User: The target is a DRBM domain-containing protein from Amanita muscaria: MSGPNSPSQELHNYVGRLRLGDLKWEDVDKRIENNRHLWTSIVEINGTTYGKGQGPTKTEARDNAAQQALKALDTL
The starting binder is a nanobody: QVQLQESGGGLVQPGGSLRLSCAASGDISRFDIMGWYRQSPGKQRELVATIGNNGNTNHVYSVKGRFTISRENAKNAWYLQMNSLKPEDTGVYYCHAFSISSGNSWGQGTQVTVSS

The two are predicted to dock like this:
Amino acid sequence: MSGPNSPSQELHNYVGRLRLGDLKWEDVDKRIENNRHLWTSIVEINGTTYGKGQGPTKTEARDNAAQQALKALDTL
Amino acid sequence: QVQLQESGGGLVQPGGSLRLSCAASGDISRFDIMGWYRQSPGKQRELVATIGNNGNTNHVYSVKGRFTISRENAKNAWYLQMNSLKPEDTGVYYCHAFSISSGNSWGQGTQVTVSS
Repeated sequence: MSGPNSPSQELHNYVGRLRLGDLKWEDVDKRIENNRHLWTSIVEINGTTYGKGQGPTKTEARDNAAQQALKALDTL
Repeated sequence: QVQLQESGGGLVQPGGSLRLSCAASGDISRFDIMGWYRQSPGKQRELVATIGNNGNTNHVYSVKGRFTISRENAKNAWYLQMNSLKPEDTGVYYCHAFSISSGNSWGQGTQVTVSS
């Protein structure tokens, strides 16, 4: 059952509600020290970068990118 | 810190037009996103339009076909052409810029009043 929306879900809903355009993600996985992973995610709306985030998982990187995008759109 | 200054607001009758300008104190090619927001009395500030550093624009559906955002990098400025104005467009309009590396910048706002 759903809880509070993640930043990624909030961004998706905001973009859809305002019909801002195509929301696209780029995700890159990079191994770092001690076989850990660093994910980097970039979120774009109509080809313009609105956020970039990093984290140990793709979900966390996307949520961090989405949080930056929400700040850029003045929703946080 | 880049400073933003709006101009071009005023009082206009329904159906009229206004052109808002945002002048930046520095090079706007460093911004990833430039935009316009508005705040009507009793409401939260809301997005109106954005233009990215690649020239792509986004307009909220309530202003599509009536408002057009544009920019002039050589003048460190961006604009909002507002046509077919309606009373519901009344509010304080803010220019806004965003850089992934340095965050948000805001102007102080300019009043737009659409009234008979």
Where do they meet, numbering each chain sequentially?

Model: Every structure and outcome here comes from prediction, with no laboratory measurement behind it. The target's site combines a strand and loop stretch from I45 to K52, a patch from L18 to L20, and a helical surface running from Q68 toward D74. The nanobody's CDR2 lies along the first region, and CDR3 reaches the target's T49 and the helix. Framework residues cover the L18 patch and meet the target's D74.

User: What happens with I33N, G52D and T57K?

Model: The calculation strongly disfavors this variant. The binder's I33, in CDR1, rests against the target's Y50, while G52 and T57 in CDR2 only graze the target's T48 and N46. The variant cannot be placed reliably, so its contacts are unknown. Losing a hydrophobic partner for the tyrosine ring is one possible cause.

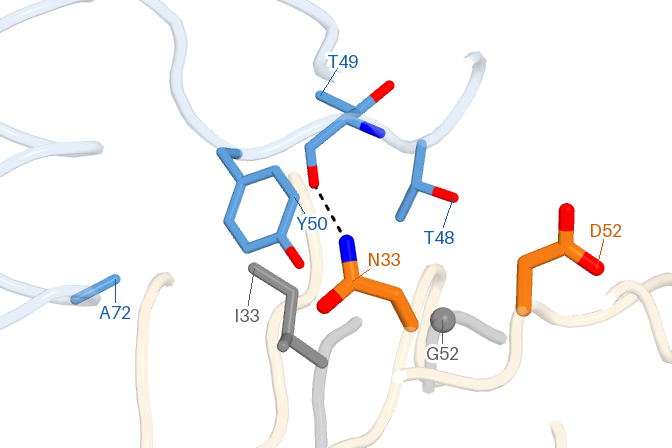
I33N and G52D near target T48, T49, Y50 and A72, with old side chains gray, new ones orange and target residues blue. Only one of the repeated predictions is pictured each time, with dashes for its possible hydrogen bonds; the description keeps to bonds found in a majority of the models.

User: And I33D with H59S and I100L?

Model: It is predicted to bind far worse. Originally, the binder's H59 in CDR2 brushes the target's L18 and R19, and I100 in CDR3 touches T49 and hydrogen bonds through its backbone to Q68. No dependable pose emerges. Burying an aspartate beside the target's Y50 could be costly, though the other swaps may contribute.

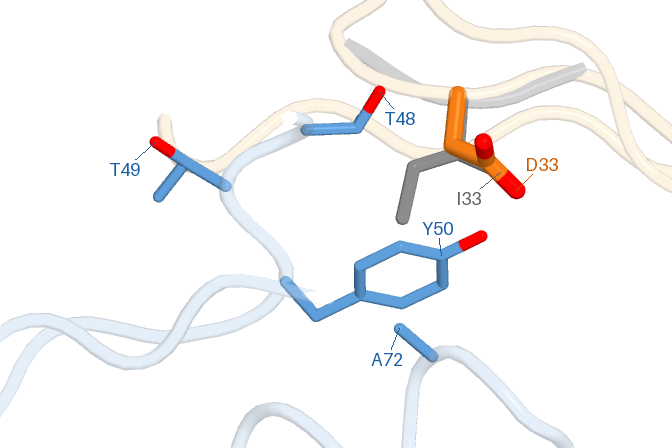
I33D overlaid on the earlier design's pose, near target T48, T49, Y50 and A72.

User: How about N58Y, H96I and N104W?

Model: Predicted affinity drops sharply. The binder's N58 in CDR2 sits against the target's L20 and hydrogen bonds to N46 and Y50. In CDR3, H96 skims the target's A72 and N104 bonds to the backbone of K71. The new arrangement is unresolved, but large rings may not fit where the small amides do.

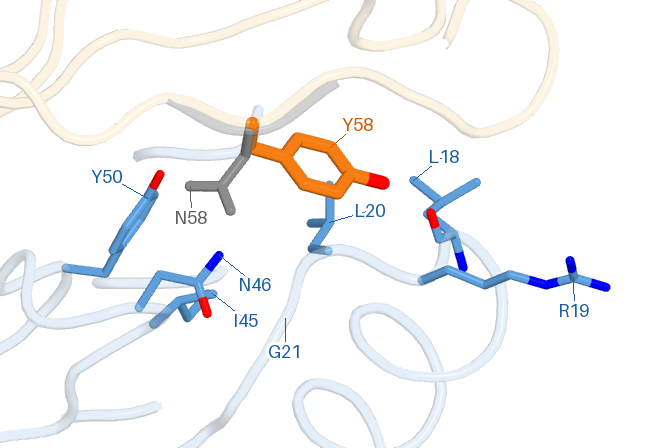
N58Y overlaid on the earlier design's pose, near target L20, I45, N46 and Y50.

User: What do D32N and N54D do?

Model: Together they underperform badly in silico. The binder's D32 in CDR1 lightly touches the target's T48 and T49, and N54 in CDR2 hydrogen bonds to T48 and the G47 backbone. The swaps move a negative charge between loops while preserving shape. With no trustworthy pose, the contacts leave the loss unexplained.

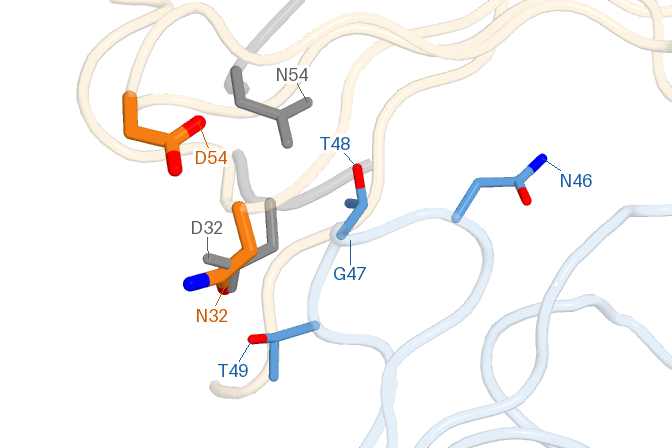
N54D and D32N near target N46, G47, T48 and T49.

User: What about G52A, N56D and F98A?

Model: These are predicted to destabilize the complex severely, and the variant's placement is uncertain. The binder's N56 in CDR2 bonds to the target's N46 backbone, and F98 in CDR3 lies against Q68 and A72. Aspartate lacks the amide's hydrogen bond donor, and alanine at 98 removes the ring. Either could matter, as could the added methyl at 52.

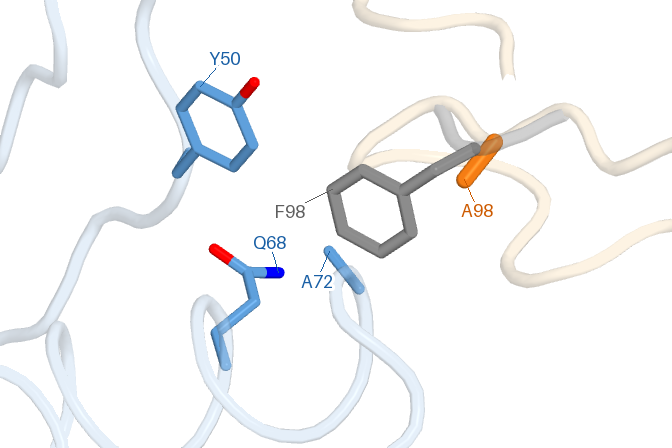
F98A overlaid on the earlier design's pose, near target Y50, Q68 and A72.

User: How do N54I and F98Y fare?

Model: Predicted affinity is essentially unchanged, so the start remains the best design so far. The binder's I54 loses the asparagine's hydrogen bonds and only brushes the target's G47. Y98 keeps the target's A72 but not Q68, and framework Y61 slips off L18. The bonds from position 54 seem dispensable, unless the tyrosine offsets their loss.

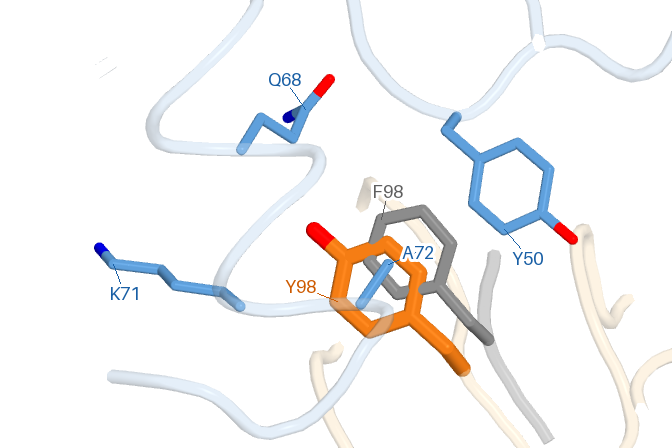
F98Y near target Y50, Q68, K71 and A72.

User: And N58W, H59Y and F98H?

Model: This variant is heavily disfavored by the calculation and has no credible pose. Tryptophan may crowd the space among the target's L20, N46 and Y50, as tyrosine might have. The variant also enlarges the binder's lightly engaged 59 and puts a more polar ring by the target's A72, so the cause stays open.

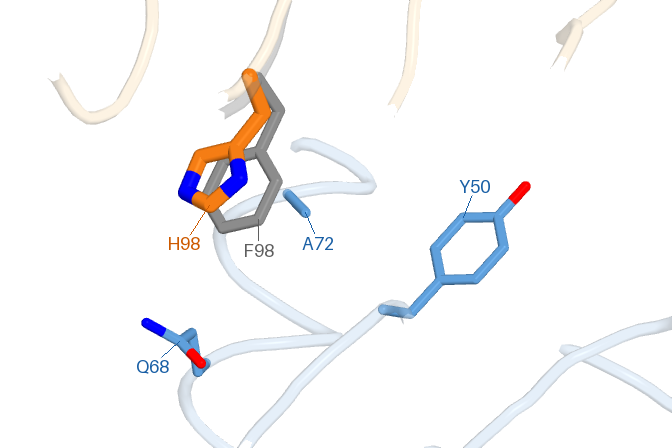
F98H overlaid on the earlier design's pose, near target Y50, Q68 and A72.

User: What comes of I33T, G52S and N104H?

Model: Much weaker binding is predicted, and the new contacts cannot be established. Threonine offers the target's Y50 less hydrophobic surface than isoleucine, and serine adds a side chain near its T48. Histidine could in principle still bond to the target's K71 backbone, but its own effect is hidden here.

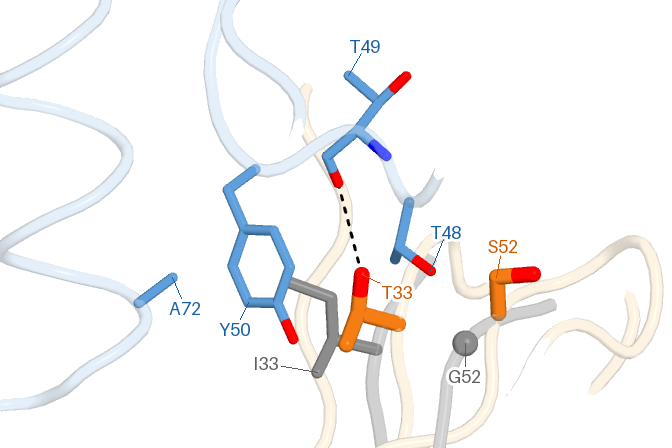
I33T and G52S near target T48, T49, Y50 and A72.

User: How about G52Y, H96F and I100Y?

Model: The trio underperforms by a wide margin in silico. It introduces large rings near the target's T48, A72 and T49, and no reliable complex results. Every variant replacing the binder's G52 has fared poorly, which may mean there is little room there, although other swaps always accompany it.

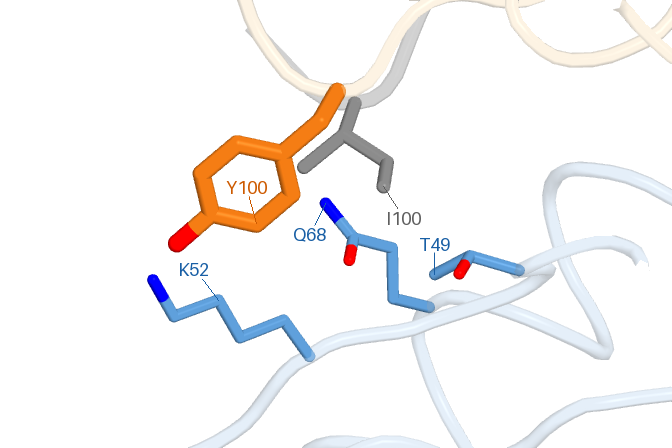
I100Y overlaid on the earlier design's pose, near target T49, K52 and Q68.

User: What about N54S with T57L?

Model: Predicted affinity decreases, and the pose is uncertain. Serine may be too short to reproduce the bonds to the target's G47 and T48, but the N54I variant loses those without an overall penalty. That casts some suspicion on the leucine replacing the binder's T57, beside the target's N46.

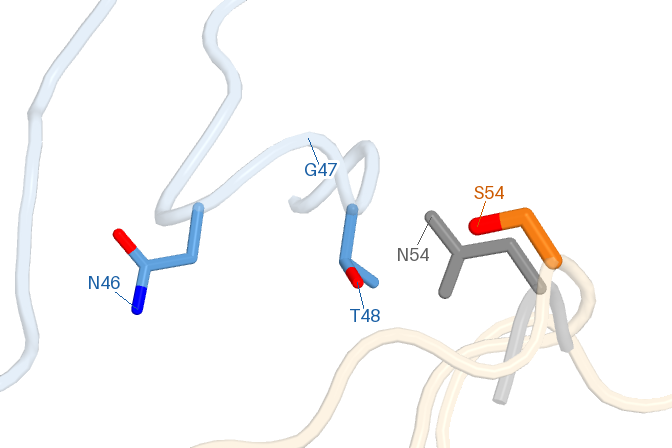
N54S near target N46, G47 and T48.

User: And N58L with F98Y?

Model: This pair is predicted to bind better and becomes the best design so far, so both swaps carry forward. The binder's L58 gives up the asparagine's hydrogen bonds and nestles among the target's L20, I45, N46 and Y50. Y98 holds A72 without Q68, and the binder's N104 loses its bond to the K71 backbone.

Leucine plausibly suits this largely hydrophobic hollow. Since F98Y brings no net gain alongside N54I, N58L is the likelier contributor, though it is not tested alone.

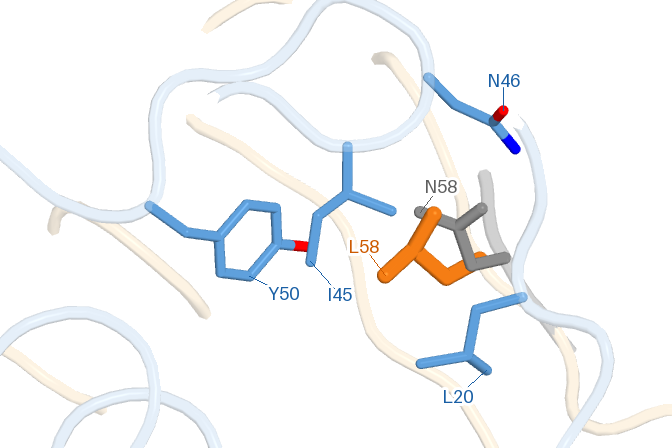
N58L near target L20, I45, N46 and Y50.

User: From there, what do I33S, L58I and N104H do?

Model: They are predicted to destabilize the complex relative to the best design so far. The binder's S33 only skims the target's Y50 and A72, and I58 keeps L20, I45 and Y50 but loses N46. H104 restores the bond to the target's K71 backbone and touches D74. Thinner packing at 33 and 58 may outweigh that addition.

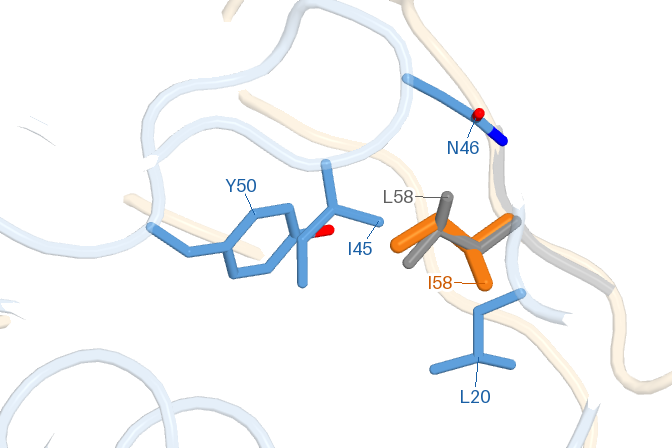
L58I near target L20, I45, N46 and Y50.

User: What happens with N54D, I100F and N104H?

Model: Predicted affinity increases greatly, and all three swaps enter the new best design so far. The binder's I100 touches just the target's Q68 in the preceding design, whereas F100 spreads across T49, Y50, K52 and Q68. H104 bonds to the K71 backbone, which N104 was only grazing. D54 loses the bond to the target's G47 but sits against T48 and bonds to it, and the binder's N56 gains a bond to T48 too.

The phenyl ring appears to bridge the target's strand and helix, though this variant cannot apportion the credit.

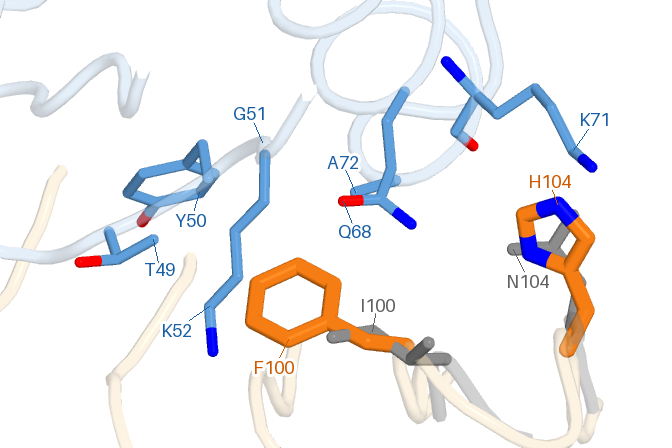
I100F and N104H near target T49, Y50, K52, Q68 and K71.

User: How do S101V and S102T fare?

Model: The calculation is indifferent to them, and neither is kept. These binder CDR3 positions make no lasting contact with the target before or after, which probably explains why slightly larger side chains are tolerated.

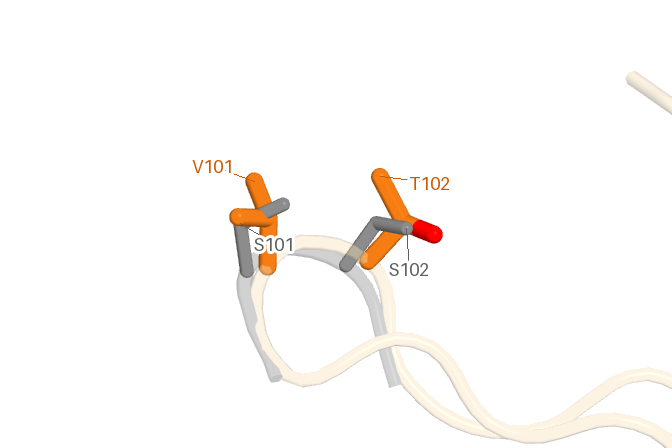
S101V and S102T, with no target residue close enough to be drawn.

User: What about Y98L, F100I and H104W?

Model: This variant is predicted to bind much worse. The binder's L98 still meets the target's A72, but I100 retains only Q68, giving up the strand. W104 leans on the target's K71 without the backbone hydrogen bond. The loss is consistent with both the strand contacts and that bond being useful.

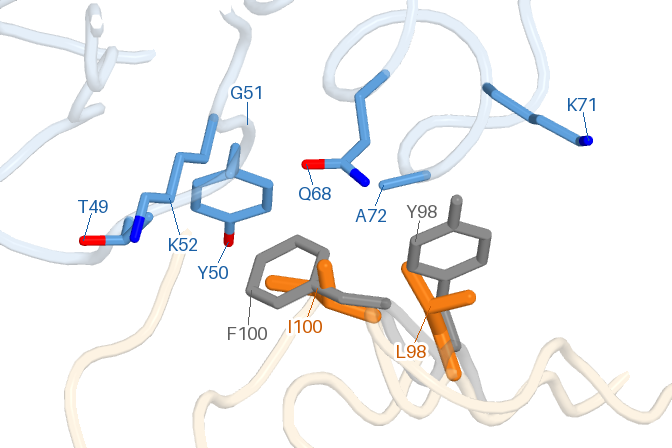
F100I and Y98L near target T49, Y50, K52, Q68 and A72.

User: And I33V, T50A and Y98N?

Model: The calculation disfavors them strongly. The binder's T50 in CDR2 hydrogen bonds to the target's Y50, and alanine cannot. V33 still touches that tyrosine and N98 still touches A72, but the binder's L58 loses L20 and F100 loses T49. Shrinking several central side chains may loosen the whole fit.

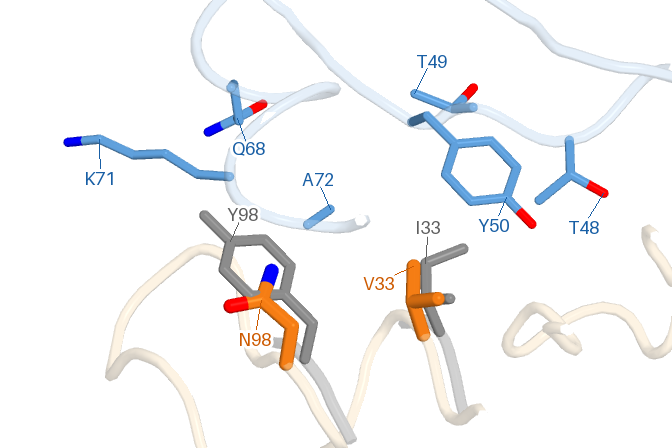
I33V and Y98N near target T49, Y50, Q68 and A72.

User: How about Y98L with F100Y?

Model: A large decrease in affinity is predicted. The binder's L98 stays on the target's A72. Y100 bonds to the target's Y50 backbone and touches Q68 and A72, but loses the ring's packing along the strand. The binder's Y37, R45 and W106 all let go of D74, breaking the R45 salt bridge, while new contacts form with the target's T75 and L76. The binder seems to shift, and either swap could be responsible.

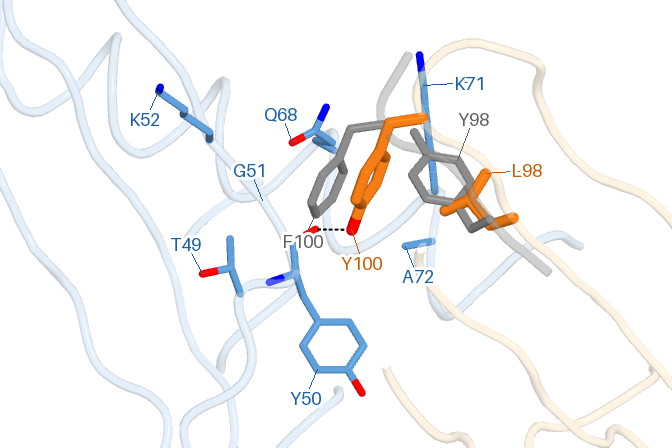
F100Y and Y98L near target T49, Y50, K52, Q68 and A72.

User: What do N56D, L58I and Y98L do?

Model: They underperform markedly in silico, with no convincing pose. The binder's N56 had been bonding to the target's T48 and N46 backbone, and aspartate may not serve that role. L58I reshapes the side chain in the hollow by the target's L20. Every variant with Y98L has lost heavily, suggesting that the ring matters beyond simply touching A72.

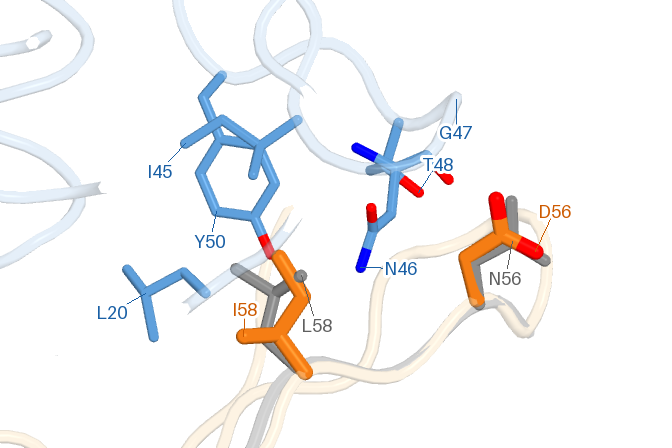
L58I and N56D overlaid on the earlier design's pose, near target L20, I45, N46, T48 and Y50.

User: And D54N with S101V?

Model: Predicted binding stays about level, so the best design so far stands. The binder's N54 regains its bond to the target's G47 backbone and keeps T48, while N56 loses its T48 bond. V101 remains out of contact. Reversing N54D costs little, so the earlier large gain probably comes from I100F, N104H or both.

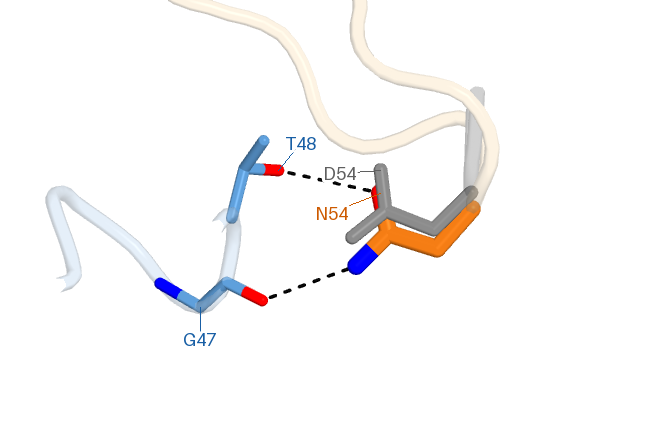
D54N near target G47 and T48.

User: Which design is best overall?

Model: It carries N54D, N58L, F98Y, I100F and N104H, has a confidently modelled interface, and is predicted to bind far better than the start: QVQLQESGGGLVQPGGSLRLSCAASGDISRFDIMGWYRQSPGKQRELVATIGNDGNTLHVYSVKGRFTISRENAKNAWYLQMNSLKPEDTGVYYCHAYSFSSGHSWGQGTQVTVSS

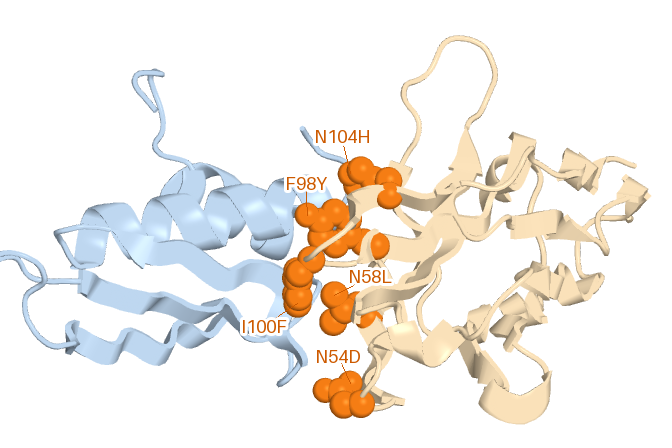
The final complex, with the target pale blue, the binder pale orange and side chains that differ from the start as orange spheres.

User: What does this target want from a binder?

Model: The predictions favor hydrophobic packing around the target's Y50, supported by hydrogen bonds. On the binder, that means isoleucine at 33, leucine at 58 in the hollow by the target's L20 and I45, and phenylalanine at 100 spanning strand and helix. They also favor tyrosine or phenylalanine at 98 over the target's A72, and T50, N56 and H104 bonding to the target's Y50, N46 and K71, respectively.

The framework holds the flanks, with L47, V60, Y61 and K64 on the target's L18 to L20, and Y37, R45 and W106 around D74. These positions are not varied, so their importance is inferred. Binder positions 54, 101 and 102 appear more tolerant.

Variants are disfavored when they shrink or polarize the binder's I33, replace G52, put aspartate at 56 or large rings at 58, remove the ring at 98, or put tyrosine at 100 or tryptophan at 104. These swaps always come in combinations, so each warning is provisional.